# Designing a minibinder against a Rhodospirillales transcriptional regulator

The target is a transcriptional regulator from Rhodospirillales, possibly a single domain of it.

Target sequence: MTDQTSTEFVPIKEYQALAEMVEDLRDIIAAKDAKSGHALPAEFARRIFMEIDHPVTVWRDYRGMTQRALSEKSGVASGYLSEIESGKKKGSLDVWRKLAKALDTSIDALVN

Starting binder sequence: SWELLFVPLNAKKSRILLKESKYAKRQAKKKGLDTEEVFDVVFGKMIEILAEAPDSAPKEEIEEKISKMIDEYLEEALQ

A model of the two together, with the target as the first chain:
């Protein structure tokens, strides 16, 4: 007759419930960060930091906006927006505030 | 695979990512390595370090940890 008690083992059902709770908490945190407008999925962020695309281009793509839609929402003229996204113009602080508001993010996320 | 992760882009983390991304690309070029290949490896590791860092951690402490990781990877890649 063996009497084995071990504080290292948790019953399988309790372990599964704990593991599910941890995954649920991770999902909640990820959703909160995404909704804050201060986080991007890594594949989008890569485009910014590899300098493949302008941050404004990446953020509007992530938000599901065309350049025209962003122009209409931000009040920034579409031709000016096109020149910002191509790197031909730097934009003023006021323009960056309008773009950040329209994209539901911060100026810091948009400026390289 | 890091493509499913979310990257926080507040002012502190954006500046760290910008600085360390430029460092990684510059060092890869200096050492004759493929900059895109080096970047894809280290970018995932940078995301992990940023995700694990406490909100209170000093910017310089995080930058030093990332720079060390980049240096170690580059040394291994040159073997």
């Amino acid at each position: 007759m063996t009497d084995q008690t071990s504080t290292e083992f948790v019953p399988i059902k309790e372990y599964q419930a704990l593991a599910e709770m941890v995954e649920d908490l991770r999902d909640i945190i990820a959703a909160k960060d995404a909704k804050s407008g201060h986080a991007l999925p890594a594949e989008f962020a890569r485009r910014i930091f590899m300098e493949i695309d302008h941050p404004v281009t990446v953020w509007r793509d992530y938000r599901g906006m065309t350049q025209r839609a962003l122009s209409e929402k931000s009040g920034v003229a579409s031709g000016y927006l096109s020149e910002i996204e191509s790197g031909k113009k730097k934009g003023s602080l006021d323009v960056w505030r309008k773009l950040a508001k329209a994209l539901d993010t911060s100026i810091d996320a948009l400026v390289n | 695979s890091w493509e499913l992760l979310f990257v926080p882009l507040n002012a502190k983390k954006s500046r760290i990512l910008l600085k360390e991304s430029k460092y990684a690309k510059r060092q890869a070029k200096k050492k004759g390595l493929d900059t895109e290949e080096v970047f894809d490896v280290v970018f995932g590791k940078m995301i992990e370090i940023l995700a694990e860092a406490p909100d209170s951690a000093p910017k310089e402490e995080i930058e030093e940890k990332i720079s060390k990781m980049i240096d170690e990877y580059l040394e291994e890649a040159l073997q």

All structures and outcomes here are computed predictions, and none has been tested experimentally.

## 1. P8S and F39A

Binder P8, on the strand, grazes target H38 and A39, while binder F39, in helix 2, packs against target F49 and M50. What happens with P8S and F39A?

Prediction: Binding is greatly reduced, with no reliable pose, so the starting design stays. Alanine probably leaves a hydrophobic gap, though the loss of proline may also matter.

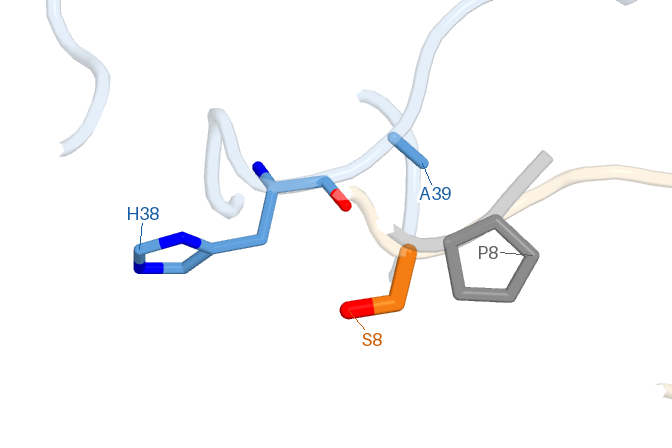
P8S overlaid on the earlier pose near target H38 and A39, with the old side chain gray, the new one orange and target residues blue. Dashes in these pictures mark polar contacts in a single prediction; some don't hold up in repeat predictions, and the text doesn't count them.

## 2. A11S and F39Y

Binder A11, in helix 1, rests on target D108, and F39 lies against target F49 and M50. What do A11S and F39Y, each adding a hydroxyl, do?

Prediction: Binding is reduced, and neither mutation is kept. Both residues hold their contacts and Y39 also reaches target R46. Binder S21 gains target F49, but binder K25 loses its hydrogen bond to that residue's backbone. Either hydroxyl could be costly to bury.

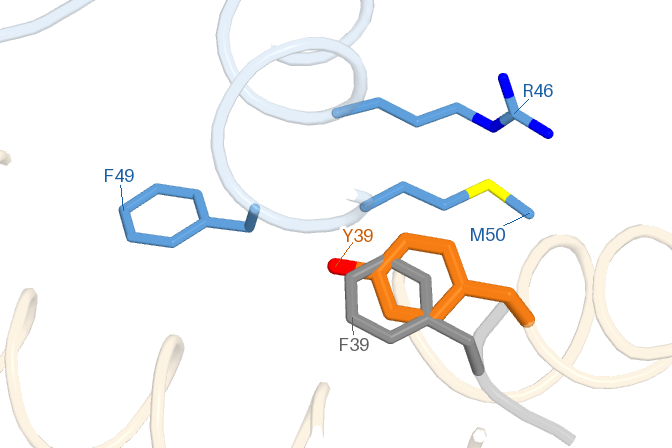
F39Y with target R46, F49 and M50.

## 3. L5Y and F6I

Binder L5 makes a backbone hydrogen bond with target A42, and the strand residue F6 covers target A30, A34 and A39 to P41. How does a candidate with L5Y and F6I fare?

Prediction: Binding is essentially unchanged, so the starting design remains. Y5 keeps the backbone bond, which needs no particular side chain. I6 packs only on target A34 and P41, suggesting that the ring's wider coverage is dispensable.

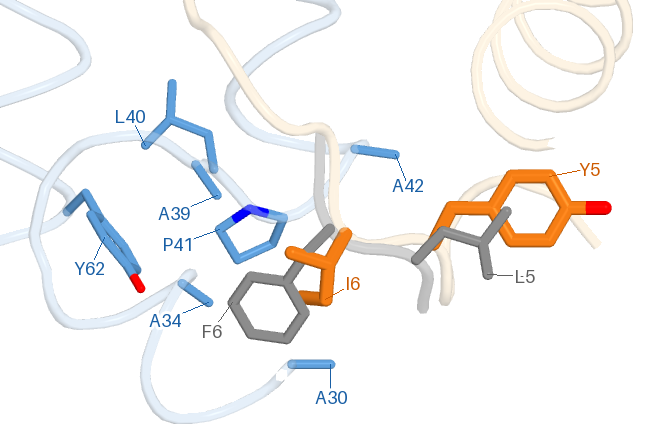
F6I and L5Y with target A34, P41 and A42.

## 4. F6V and F39M

Binder F6 lies across the target's A34 and P41 region, and F39 meets target F49 and M50. What follows from replacing both rings, through F6V and F39M?

Prediction: A large reduction in binding rules this candidate out, and its placement is uncertain. Since position 6 tolerated the similar isoleucine, F39M is the likelier cause.

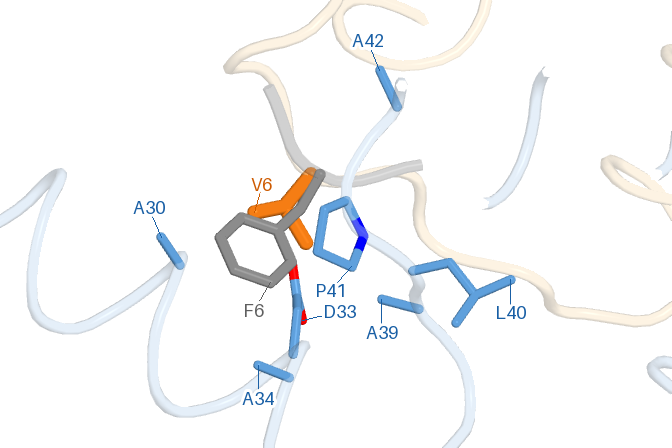
F6V overlaid on the earlier pose near target A34, L40 and P41.

## 5. F6E and L18K

Binder F6 covers a largely nonpolar target surface, and L18, in helix 1, touches target F49 and N112. What if F6E and L18K put charges at both positions?

Prediction: Binding stays about the same, and neither mutation is adopted. E6 only skims the target. K18 retains leucine's packing and adds hydrogen bonds to the backbone of target V111 and N112, so a gain may be offsetting a loss.

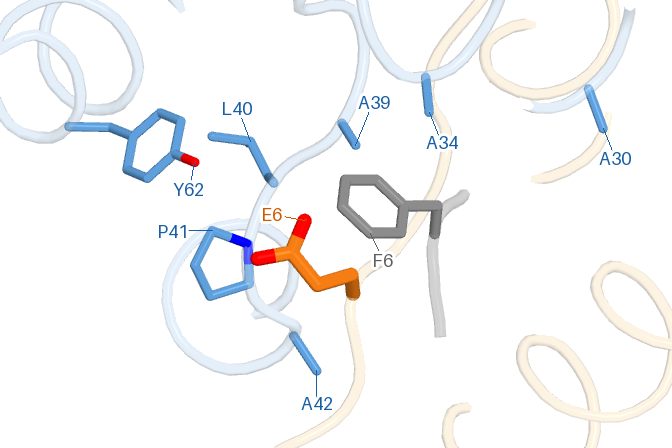
F6E with target A39, L40, P41 and Y62.

## 6. L9M

Binder L9, in the loop after the strand, bonds to the backbone of target H38 and packs against target L40, F49 and W59. What does L9M change?

Prediction: Binding is improved, and this candidate becomes the best design so far. M9 preserves those interactions and adds packing on target H38 and A39. Its longer, unbranched side chain probably follows this hydrophobic surface more closely.

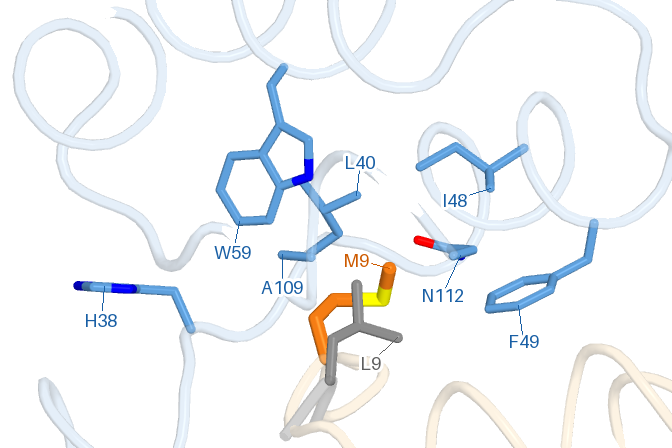
L9M with target H38, L40, F49 and W59.

## 7. S14L and D40E

Binder S14, in helix 1, brushes target F49, and D40, in helix 2, forms a salt bridge with target R46. How do the larger side chains of S14L and D40E fare?

Prediction: Binding is sharply reduced and no dependable pose emerges, so both are dropped. Leucine may crowd target F49, or glutamate may be too long for the existing salt bridge.

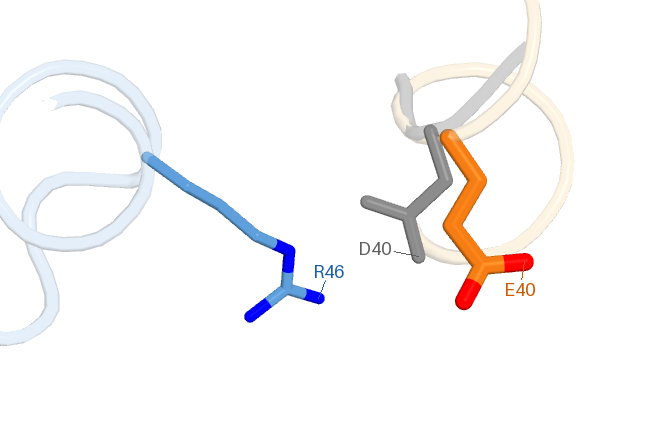
D40E overlaid on the earlier pose beside target R46.

## 8. L18T and F43S

Binder L18 contacts target F49 and N112, while F43, in helix 2, lies on target A45, R46 and F49. What is the effect of L18T and F43S?

Prediction: The candidate cannot be placed confidently and is discarded, with binding greatly reduced. Both mutations shrink side chains around target F49, which plausibly leaves its ring poorly covered.

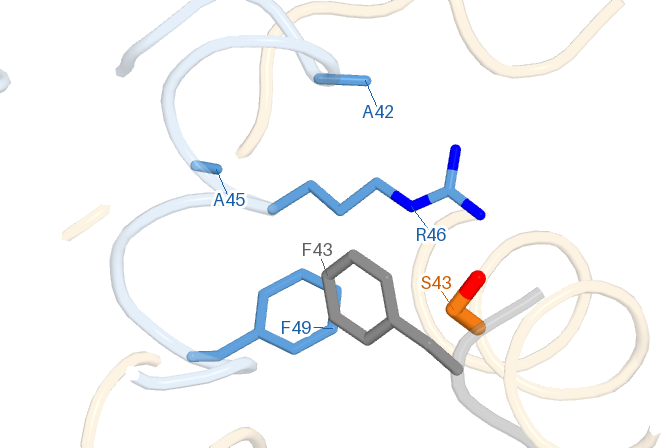
F43S with target A42, A45, R46 and F49.

## 9. K25L and F43Q

Binder K25, in helix 1, bonds to the backbone of target F49 and pairs with target E51. Binder F43 covers target A45, R46 and F49. Where do K25L and F43Q lead?

Prediction: They lead to greatly reduced binding and no trustworthy pose, and are set aside. A second polar replacement suggests that position 43 needs its hydrophobic ring, although K25L also removes polar interactions.

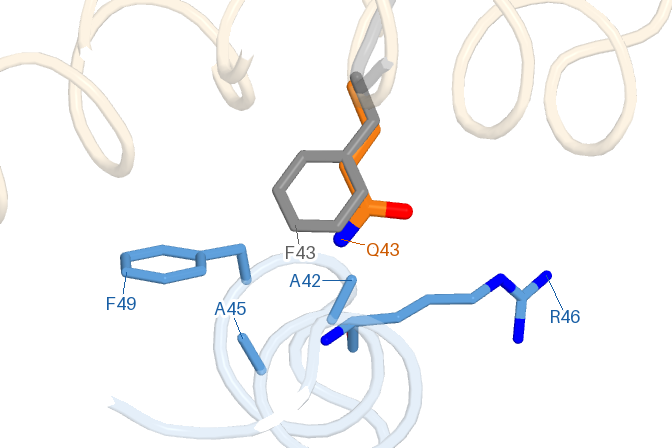
F43Q overlaid on the earlier pose near target A45, R46 and F49.

## 10. V7Y and S21L

Binder V7 pairs with the backbone of target L40 and sits against target A42 and A45. Binder S21, in helix 1, lightly touches target F49. What comes of V7Y and S21L?

Prediction: Binding is reduced severely, without a settled pose, and neither is retained. Tyrosine may be too bulky where the strands pair, and leucine could crowd target F49.

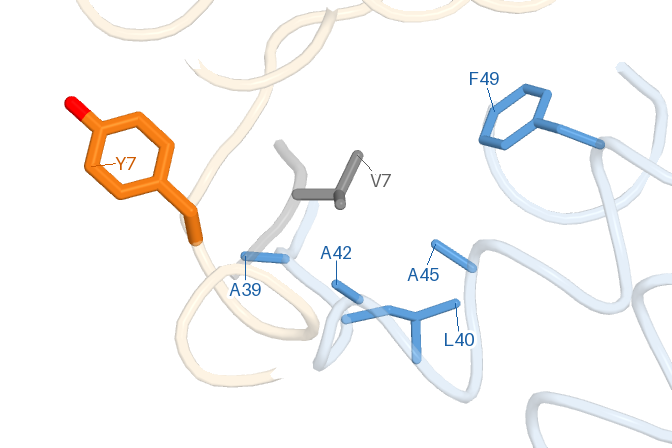
V7Y overlaid on the earlier pose near target L40, A42 and A45.

## 11. F39E

Binder F39 packs on target F49 and M50, with target R46 nearby. How does F39E alone affect the interface?

Prediction: Binding is greatly reduced, no convincing pose is found, and F39 stays. This time the effect belongs to position 39 alone. A carboxylate probably cannot replace the ring against nonpolar neighbors, even with an arginine close by.

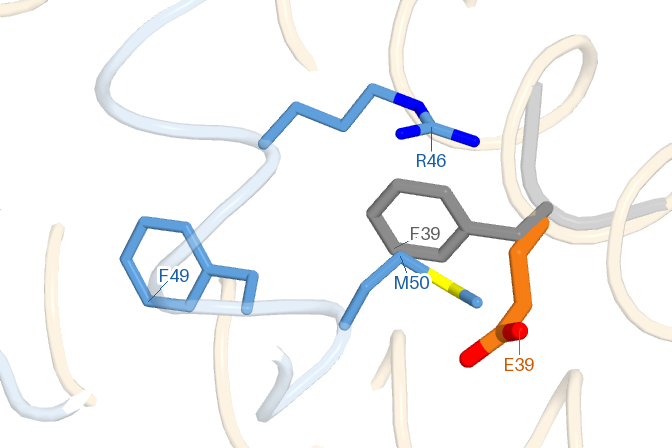
F39E overlaid on the earlier pose near target R46, F49 and M50.

## 12. K22R and K25M

In binder helix 1, K22 hardly reaches target E51, while K25 forms a salt bridge with it and bonds to the backbone of target F49. What results from K22R and K25M?

Prediction: Improved binding makes this the best design so far, carrying both mutations alongside L9M. R22 takes over the salt bridge, and M25 packs on target M50. The pose shifts, bringing binder M9, L18 and S21 against target A109, E51 and F49, respectively. The pair seems to add hydrophobic packing while preserving the charge pairing.

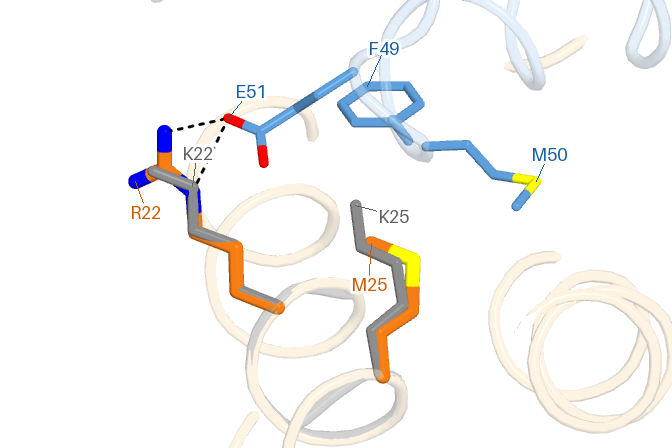
K25M and K22R near target F49, M50 and E51, with the old binder overlaid on the new pose.

## 13. M9S and D40N

Binder M9 packs against target H38 to L40, F49, W59 and A109, and D40 pairs with target R46. What do M9S and D40N do?

Prediction: With binding greatly reduced and the pose uncertain, both are rejected. Serine would give up extensive packing and asparagine the negative charge, so either could be responsible.

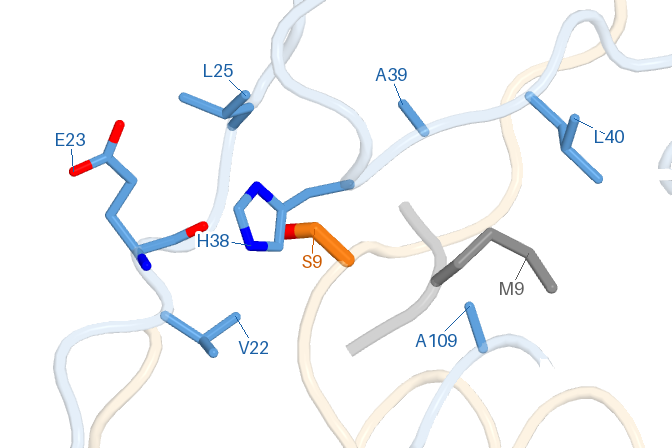
M9S overlaid on the earlier pose near target H38, L40 and A109.

## 14. R15E and E36M

Binder R15, in helix 1, has no lasting target contact. Binder E36, in helix 2, packs on target R46 and M50 and forms a salt bridge with the arginine. How do R15E and E36M fare?

Prediction: Binding is much reduced, so the best design so far stands. M36 touches only target M50, binder L18 loses target E51, and E15 makes no steady contact. The missing salt bridge is a likely cause, though the charge reversal may contribute.

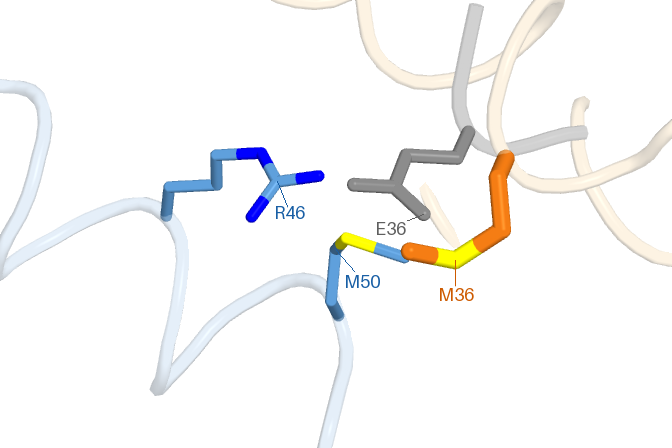
E36M with target R46 and M50.

## 15. L50Y

Binder L50, in helix 2, makes no consistent contact with the target. Does L50Y make a difference?

Prediction: Binding is reduced, and leucine is kept. Y50 has no steady contact either, so the interface offers no explanation. The larger ring might disturb the binder's own packing.

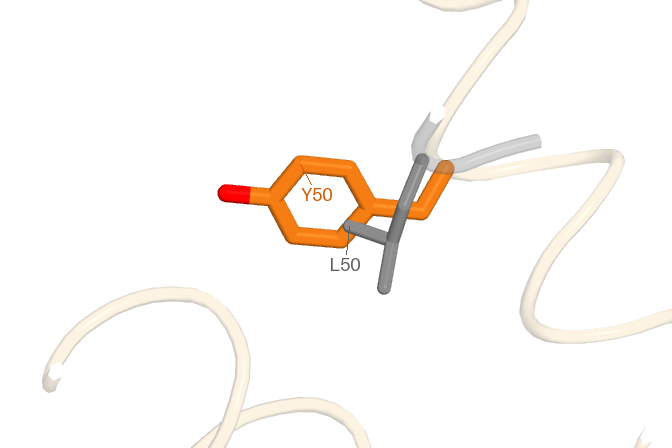
L50Y, with no target residue close enough to draw.

## 16. E52R

Binder E52, also in helix 2, has no stable target contact. What does the charge reversal E52R bring?

Prediction: Binding is effectively unchanged, and the mutation is not carried forward. R52 reaches target L25 while binder F6 loses target A34, changes that may cancel or simply matter little.

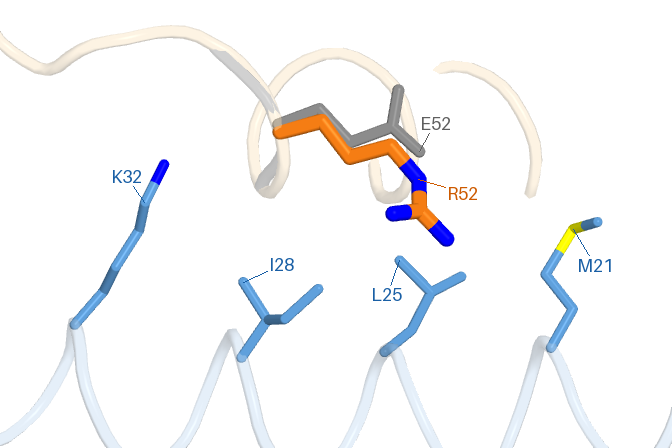
E52R near target M21, L25, I28 and K32, with the old binder overlaid on the new pose.

## 17. E36Y and A53E

Binder E36 pairs with target R46 and touches target M50, whereas the loop residue A53 has no steady target contact. What happens with E36Y and A53E?

Prediction: Binding is heavily reduced, no reliable pose forms, and both are abandoned. Like methionine, tyrosine cannot make the salt bridge, which again suggests that position 36 needs an acid. An effect of A53E cannot be excluded.

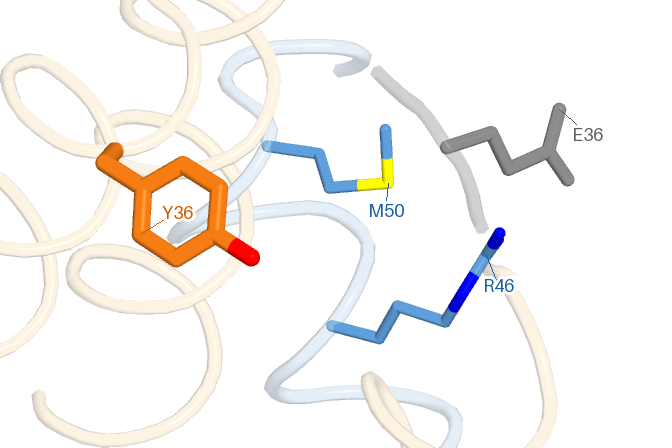
E36Y overlaid on the earlier pose near target R46 and M50.

## 18. L4G and L18K

Binder L4, in the N-terminal loop, has no regular target contact, and L18 packs on target F49, E51 and N112. What is the outcome of L4G with L18K?

Prediction: Binding is improved, and both mutations enter the best design so far. K18 packs on target F49 and N112 and bonds to the latter's backbone. G4 grazes target E43, binder W2 gains that residue, and binder F43 loses target F49. Lysine may combine nonpolar packing with a useful polar tip, while glycine may let the loop settle, but neither is tested alone.

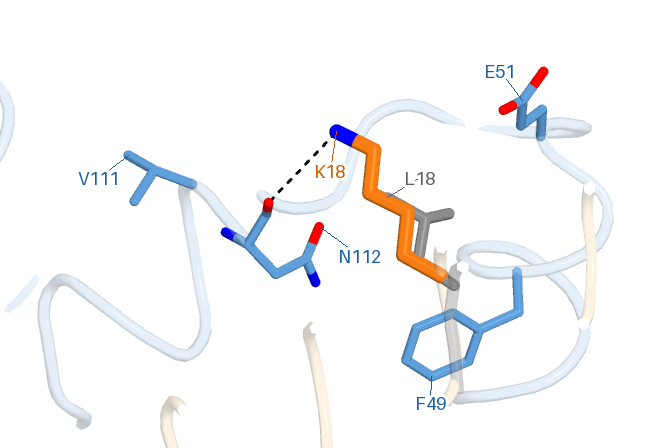
L18K with target F49, E51, V111 and N112.

## 19. L5I and N10R

Binder L5 bonds to the backbone of target A42, and the loop residue N10 just brushes target H38. What do L5I and N10R produce?

Prediction: Binding is greatly reduced, and neither is kept. I5 retains the bond and packs on target A42, R10 packs on target H38, and binder K18 and F43 also gain contacts. However, binder W2, M9 and A11 lose target E43, A109 and D108, respectively. Those losses may outweigh the gains, though the contacts do not clearly explain so large a drop.

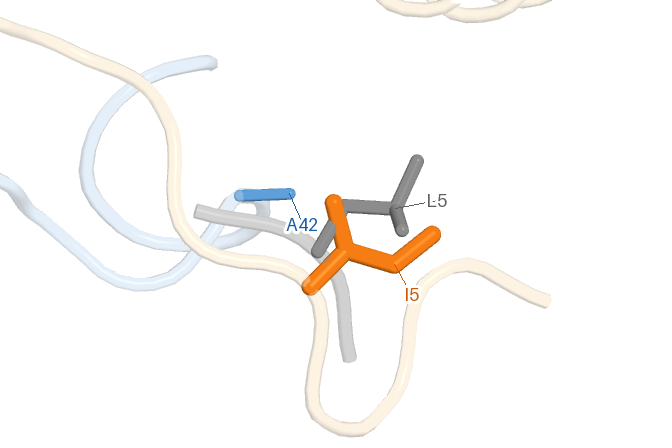
L5I beside target A42.

## What this target wants from a binder

The best design overall is candidate 18, which carries L4G, L9M, K18 in place of leucine, K22R and K25M. Its predicted binding is greatly improved over the start, and its modelled interface is confident.

Final binder sequence: SWEGLFVPMNAKKSRILKKESRYAMRQAKKKGLDTEEVFDVVFGKMIEILAEAPDSAPKEEIEEKISKMIDEYLEEALQ

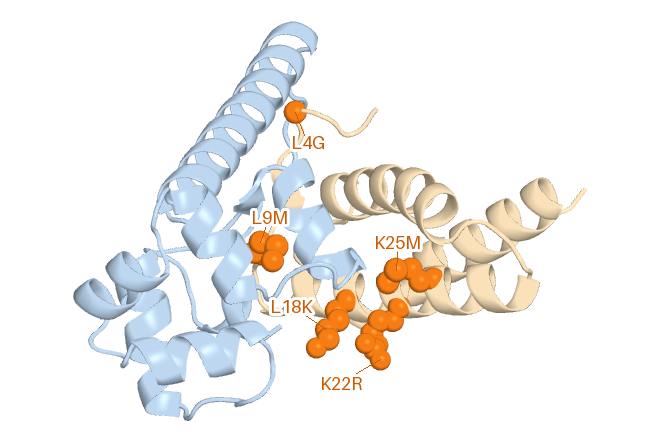
The final complex, with the target pale blue, the binder pale orange and side chains that differ from the start as orange spheres.

The predictions favor a binder whose residues 5, 7 and 9 pair with the backbone of target A42, L40 and H38. Position 7 appears to suit a compact hydrophobic residue, and position 9 prefers methionine to leucine against target L40, F49 and W59. Position 6 is more forgiving.

They also favor hydrophobic cover around target A45, F49 and M50, supplied by binder L17, M25, F39 and F43, with the clearest evidence for F39. Charged partners complete the interface: binder E36 and D40 for target R46, R22 for target E51, and K18 for the backbone at the target's C-terminus.

The predictions argue against small or polar replacements at binder positions 9, 39 and 43, removing the acids at 36 and 40, and adding bulk at 7, 14, 21 or 50. Most of these cautions rest on paired mutations, so they are less certain than the results for F39E and L50Y.